Antibody Fv design against an inovirus-type Gp2 protein

A tryptophan on a helix is the most distinctive residue of this site on the inovirus-type Gp2 protein from Escherichia coli. Leucine and methionine lie close by, and another helix presents glutamates and an alanine before running into a loop with a tyrosine. All structures and binding effects here are model predictions, and experiments might show something different.

Target sequence: MPKSYTPNWFFTALLDNHINQMMARYSCLRALRMDFFYRKDTPDFLQPDHRWLELQLRMLLEQVEQFENIVGFFWVIEWTADHGFHAHVVFWIDRQRVKKIYPFAERIAECWQAITYNCGSAHRKRKLTAVCSHQTRIGNLDAHLTQTD

Starting heavy and light variable domains: VH: EVQLQESGPSLVKPSQTLSLTCSVTGDSKNSKFDSWIRKFPGNKLEYMGYISKRGNTFYHPSLKSRISITRDTSKNQHYLQLSSVTTEDTATYYCANRHLAYWGEGTLVTVSA VL: DIVLTQSPATLSVTPGDSVSLSCRASQSIFSRLHWYQQKSHESPRLLIKYASESLSGIPSRFSGSGSGTDFTLSINSVETEDFGMYFCQQTILLPPTFGGGTKLEIK

A model of the two together, with the target as the first chain:
Amino acid sequence: MPKSYTPNWFFTALLDNHINQMMARYSCLRALRMDFFYRKDTPDFLQPDHRWLELQLRMLLEQVEQFENIVGFFWVIEWTADHGFHAHVVFWIDRQRVKKIYPFAERIAECWQAITYNCGSAHRKRKLTAVCSHQTRIGNLDAHLTQTD
Amino acid sequence: EVQLQESGPSLVKPSQTLSLTCSVTGDSKNSKFDSWIRKFPGNKLEYMGYISKRGNTFYHPSLKSRISITRDTSKNQHYLQLSSVTTEDTATYYCANRHLAYWGEGTLVTVSA
Amino acid sequence: DIVLTQSPATLSVTPGDSVSLSCRASQSIFSRLHWYQQKSHESPRLLIKYASESLSGIPSRFSGSGSGTDFTLSINSVETEDFGMYFCQQTILLPPTFGGGTKLEIK
């Protein structure tokens, strides 16, 4: 039986506060959830701590920030035996500027491949609901955050 | 097999914009990222940036305010523009793929008054 | 930025000698270190990737070793065609950075 993550109340509160700050500035947002990994057959998979992932993730976020359609992001780093160090990221897209999310996801995945020199992979979660000023709940967004290190 | 060739002016005056073209022949569908690299006098190599198949760019932080890399996929070409050049931009300029396995022949660009 | 320091700057040898070229990184880059050869009037040519992986078509006298911060390119029995510049490059972080090079020249 797969065991769901127990939410860390501190990270849940950070996510909620982040969403509230975003809703103060935007009437409607779309959430694009992506996970970022290193492939098991690479030396990067065995990195000894989270600092290289964090550095490469921050490079990714800096490049993605240049996309005029991305208005914010929230991220967490996790370690598991199956996947090593990896990141869960939500990219916030202004609903008024973007009709289709998924070409966006392909561009972001390409950036991750470039940054990691093809040692990384990126995976889009299924399409999420829009988050609007009059909605306080992220539909399919999984806010289960863990600190395994 | 991929062949790359740089073209453009060999002499540029300070404060002008350096513009170079990379022409790609051969199996271009394997070229997902198109890079520019330069080699300064004294054999120092600097990775300048890339443009991807999907239009994503990366620029070296020290060049970010004055570099532009663009492409025309119908012509199998990509372009480097470097504005506000100084004599410190004198270098041999190469285009290459992202893995730097295929390099152009290089073109020397001299910046002088 | 990650700084790669190559030594020596110049290495003068006669054909048949065996040599080692050093590349040291300012911080750990795991095995994300690659070696290039550039002969006079030619473009750089990739010799070794990921510190020690030889490419098809590269003579077996070239070998690489090391991980973390200290890396070595070895040439067993240098041939006349091997003279030129050798550069190391890291690919753990953008921008990729290169060492200053080692010139291998005939004595």

Numbering is sequential along each chain, rather than by an antibody scheme. At the start, the light chain covered target W52, L55 and M59, the heavy CDR-H2 loop faced target E106 and E110, and both chains touched target Y117.

Once heavy S52->A/heavy R54->A/light R32->H were made, the predicted interaction with the target was severely undermined. Heavy S52 had hydrogen-bonded to target E110, while heavy R54 and light R32 had formed salt bridges with target E106 and D44, respectively. The candidate could not be placed reliably on the target. Removing so much polar pairing was a plausible cause, but no single replacement could be blamed.

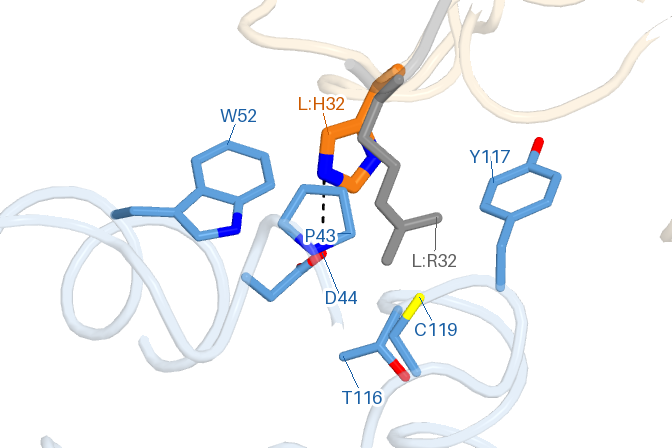
Light R32->H near target D44, T116 and C119, with the old side chain in gray, the new one in orange and target residues in blue. Throughout, dashed lines are the polar contacts of just the one model drawn; the description keeps to bonds found in a majority of the models.

With heavy F33->I, the binder was predicted to bind about as before. The CDR-H1 phenylalanine had rested against target E110 and A114, whereas the smaller isoleucine reached only A114. Light F30 picked up contact with target P43 and D44, which may have offset that loss. The starting sequence remained the best design so far.

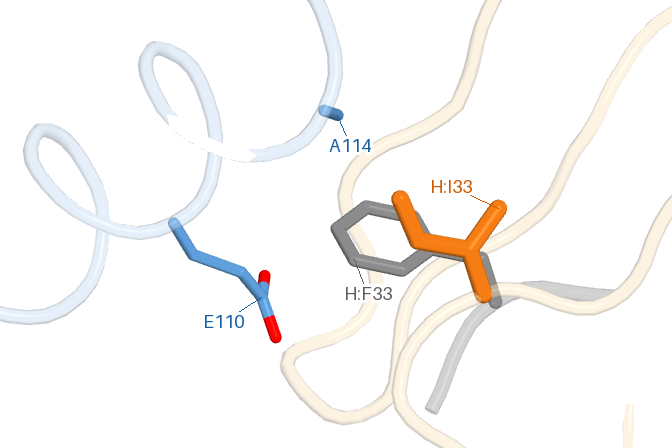
Heavy F33->I beside target E110 and A114.

Heavy Y50->P, compared with the best design so far, was predicted to reduce affinity sharply. This CDR-H2 tyrosine had lain against target A114, and the proline candidate gave no dependable pose. Proline cannot offer the same broad ring face and also restricts the backbone, so either lost packing or a distorted loop could have been responsible.

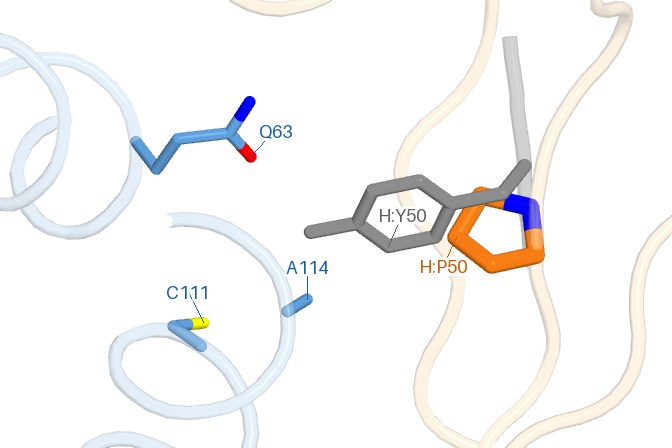
Heavy Y50->P with target Q63, C111 and A114.

Once light I92->F was made, the modelled interaction was strengthened. The CDR-L3 isoleucine had touched target W52 and made a hydrogen bond from its backbone to target Q56. Phenylalanine kept both and extended its packing to target L55 and Q56, suggesting that the larger ring filled this mostly nonpolar patch more completely. Light S28 also gained a hydrogen bond to target W52, although heavy N56 lost its bonds to target R107. This became the best design so far.

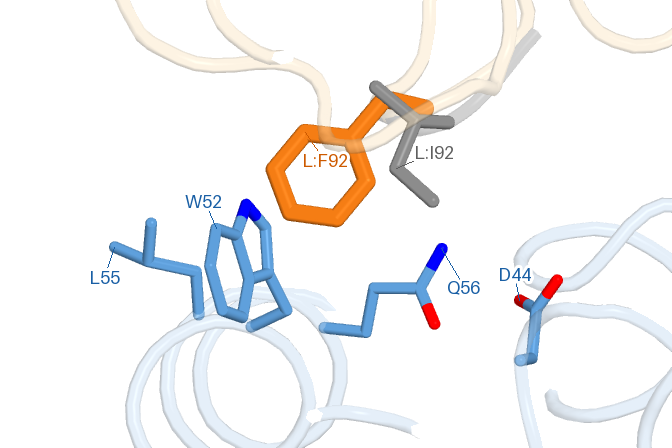
Light I92->F among target W52, L55 and Q56.

Carrying heavy R98->H, the binder was predicted to bind the target more readily. In the preceding design, this CDR-H3 arginine had lain against target A114 and Y117, hydrogen-bonding to the backbone of A114 and to Y117. Histidine kept the packing and the bond to A114 but gave up the one to Y117. Meanwhile heavy H99 bonded to the backbone of target Y117, and heavy N56 recovered a bond to target R107. A compact, mostly neutral ring may have suited this uncharged spot better than a long cation. The replacement was carried forward alongside light F92.

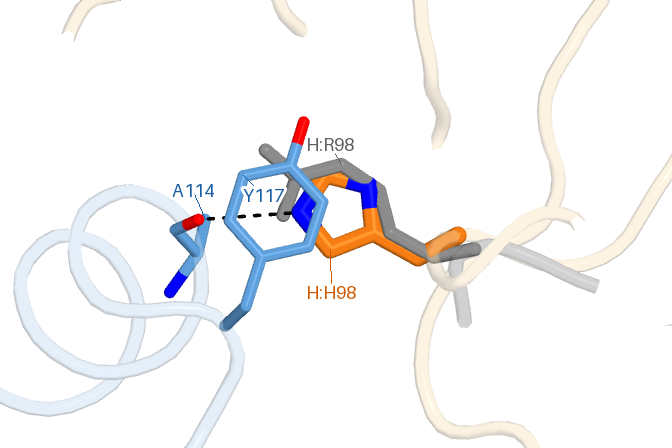
Heavy R98->H next to target A114 and Y117.

Heavy R54->H lowered the predicted affinity relative to the best design so far. Arginine had stretched across target E106 and E110, with a salt bridge to E106. Histidine touched and hydrogen-bonded to E110 alone. It probably lacked the reach and the steady positive charge to serve both glutamates, and the arginine was kept.

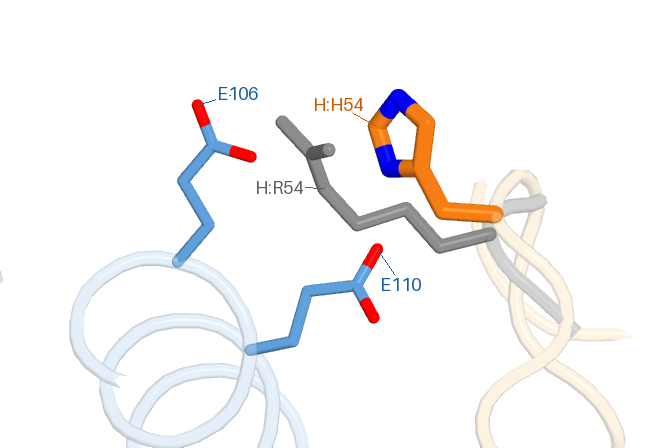
Heavy R54->H facing target E106 and E110.

Once heavy S52->E was made, the computed interaction was greatly weakened, and no trustworthy pose emerged. Serine had hydrogen-bonded to target E110. Glutamate removed that hydroxyl and introduced a longer, negatively charged side chain beside the target's own carboxylate, so repulsion and crowding likely added to the loss of the bond.

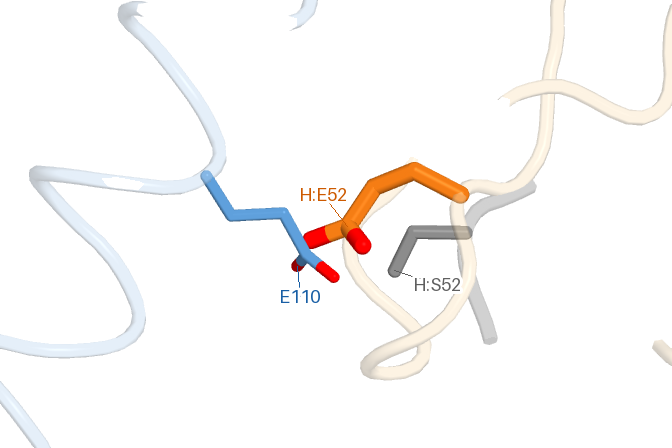
Heavy S52->E near target E110, with the variant laid onto the earlier design's pose.

With light F30->Y/S31->F/T91->S, the binder was expected to bind more readily. In CDR-L1, light F30 had touched target P43, Q47 and W52, and the tyrosine lay against target P48 and W52. Light S31 had only grazed target P43, whereas phenylalanine covered target P43, D44 and W52. In CDR-L3, serine kept the threonine's contact with target Y117. The added aromatic surface around the tryptophan was an appealing explanation, though this candidate could not separate the contributions. All three replacements entered the best design so far.

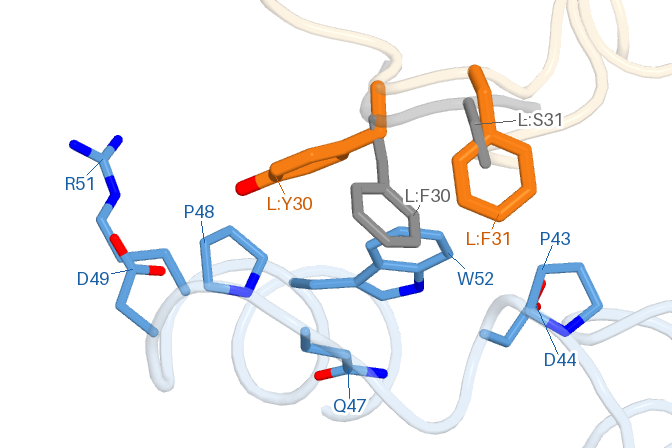
Light F30->Y/S31->F with target P43, D44, Q47, P48 and W52.

Heavy S52->P, set against that design, was predicted to cut affinity steeply. Proline hardly reached target E110 and had no hydroxyl to bond with it. The pose shifted: the backbones of heavy K53 and R54 now bonded to target E110, but heavy Y50 left target A114 and heavy N56 lost its bond to target R107. As with glutamate, the result suggested that this position needed a small hydrogen-bond donor.

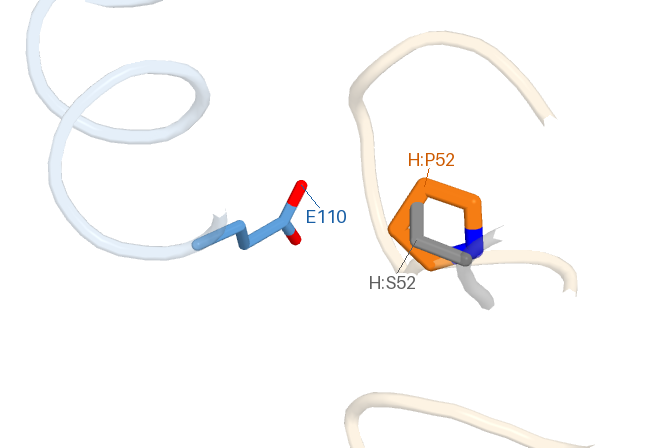
Heavy S52->P beside target E110.

Once heavy Y50->H/light R32->D/light L93->T were made, the predicted interaction was badly undermined, leaving no credible pose. Heavy Y50 had covered target A114, light R32 had paired with target D44 and the backbone of T116, and light L93 had nestled against target L55, Q56 and M59. Aspartate would have put like charges together, and the other replacements offered less nonpolar surface. Any of these could have contributed.

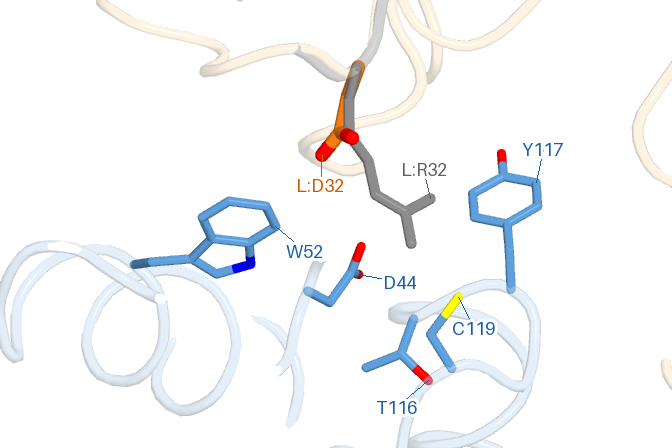
Light R32->D near target D44, W52 and T116, with the variant laid onto the earlier design's pose.

Bearing heavy R54->S, the binder was predicted to bind less readily. By this stage the arginine formed salt bridges with both target E106 and E110. Serine still touched E106 and hydrogen-bonded to E110 through its side chain and backbone, while heavy H98 lost its hold on the target A114 backbone and Y117. Together with the histidine result, this suggested that neutral hydrogen bonds could not stand in for charge pairing here.

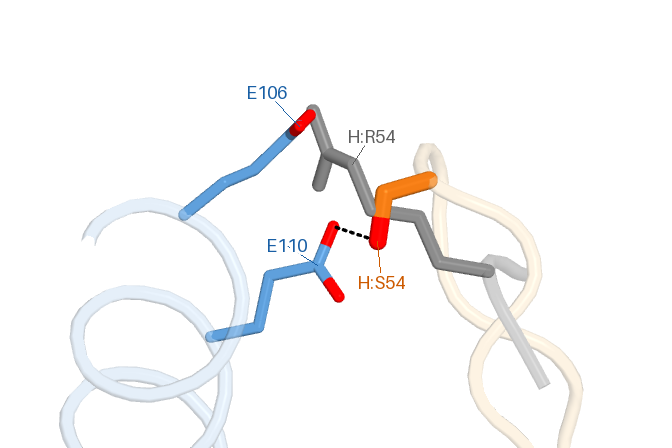
Heavy R54->S facing target E106 and E110.

Heavy Y50->L/heavy F58->I/light P96->L, compared with the best design so far, were predicted to reduce affinity greatly. Heavy Y50 had sat against target A114, while heavy F58 and light P96 had only brushed target Q63 and Y117, respectively. No reliable pose was found. Losing the tyrosine fitted the earlier results at that position, but the other residues may have mattered for loop shape despite their faint contacts.

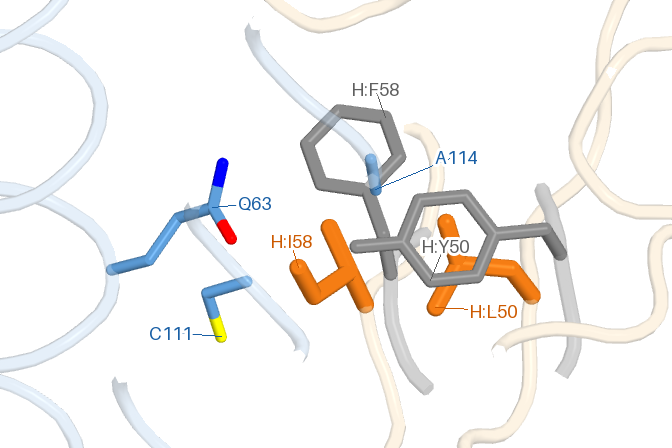
Heavy Y50->L/F58->I with target Q63, C111 and A114.

Once heavy R54->Y/light F31->W/light L94->V were made, the modelled interaction was much weaker. Tyrosine still lay against target E106 and E110 but could not form the arginine's salt bridges. Tryptophan kept the contacts of light F31 with target P43, D44 and W52 and added Q47. The shorter valine left target M59 and I115, touching A114 instead, and heavy N56 came away from target R107. Lost charge pairing and nonpolar packing were plausible causes, and the tryptophan's own effect remained unknown.

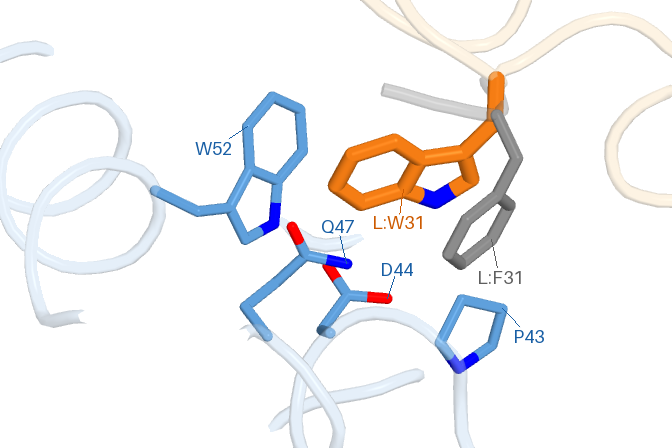
Light F31->W among target P43, D44, Q47 and W52.

With heavy F33->L, the binder was expected to bind far less readily. Phenylalanine had by then spanned target E110, Q113 and A114, and leucine retained only A114. Isoleucine had shrunk to that same contact without a clear predicted penalty, but in the starting design, where the ring did not pack against Q113. The difference could have reflected either that background or the side chain's branching, and the contacts did not settle it.

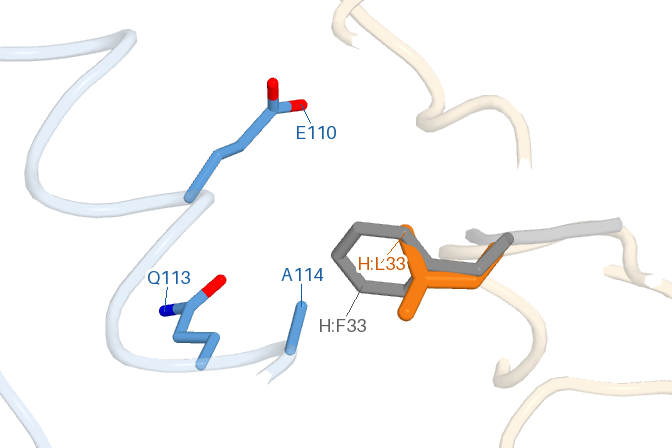
Heavy F33->L beside target E110, Q113 and A114.

Heavy Y50->L/heavy K53->Q/light S91->T brought a large drop in predicted affinity, and the binder's placement was again uncertain. Heavy Y50 had covered target A114, heavy K53 had only skimmed target E110, and light S91 had touched target Y117. Threonine at light 91 had been compatible with a pose in earlier designs, so suspicion fell mainly on losing the tyrosine, although the leucine was not tested alone.

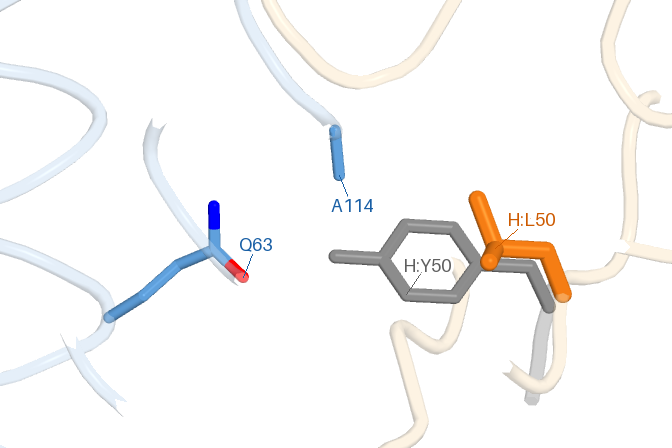
Heavy Y50->L near target Q63 and A114, with the variant laid onto the earlier design's pose.

Once light Y30->F was made, the predicted interaction was greatly undermined. Phenylalanine kept the tyrosine's contacts with target P48 and W52 and added Q47, so the contacts did not explain the drop. This reversal did isolate light 30: with light F31 and S91 present, the predictions strongly preferred the ring with a hydroxyl, although no hydrogen bond from it to the target was seen.

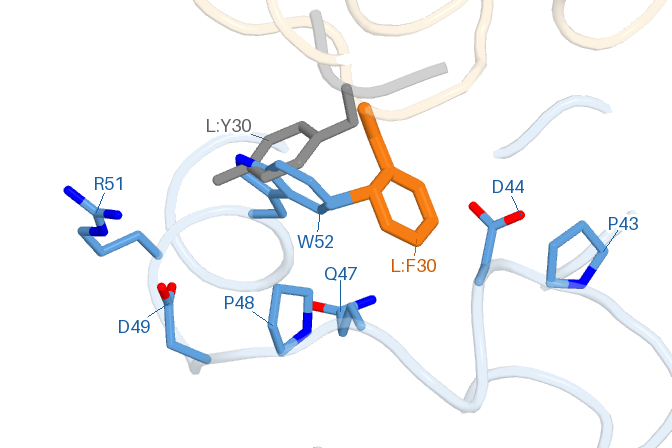
Light Y30->F among target Q47, P48 and W52.

The best design overall carried heavy R98->H and light F30->Y/S31->F/T91->S/I92->F. It was predicted to bind far better than the start, with a confidently modelled interface.

Final sequences: VH: EVQLQESGPSLVKPSQTLSLTCSVTGDSKNSKFDSWIRKFPGNKLEYMGYISKRGNTFYHPSLKSRISITRDTSKNQHYLQLSSVTTEDTATYYCANHHLAYWGEGTLVTVSA VL: DIVLTQSPATLSVTPGDSVSLSCRASQSIYFRLHWYQQKSHESPRLLIKYASESLSGIPSRFSGSGSGTDFTLSINSVETEDFGMYFCQQSFLLPPTFGGGTKLEIK

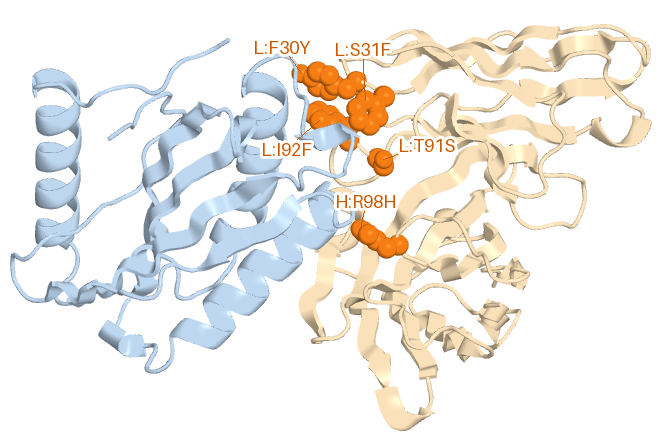
The final complex, with the target in pale blue, the binder in pale orange and the side chains that differ from the start as orange spheres.

The predictions favored an aromatic surround for target W52, supplied by light Y30, F31 and F92, with tyrosine specifically at light 30. Light L93 and L94 continued the nonpolar surface over target L55, M59 and I115, though they were only changed in combinations. At target A114 and Y117, the predictions favored histidine over arginine at heavy 98 and keeping the rings of heavy F33 and Y50.

The acidic parts of the target were best matched, in these models, by arginine at heavy 54 for E106 and E110 and a small hydroxyl at heavy 52 for E110. Light R32 paired with target D44 and appeared worth keeping, on evidence from combined replacements only. The predictions argued against acidic side chains facing these carboxylates, proline at heavy 50 or 52, leucine at heavy 33, and trading a salt bridge at heavy 54 for neutral contact.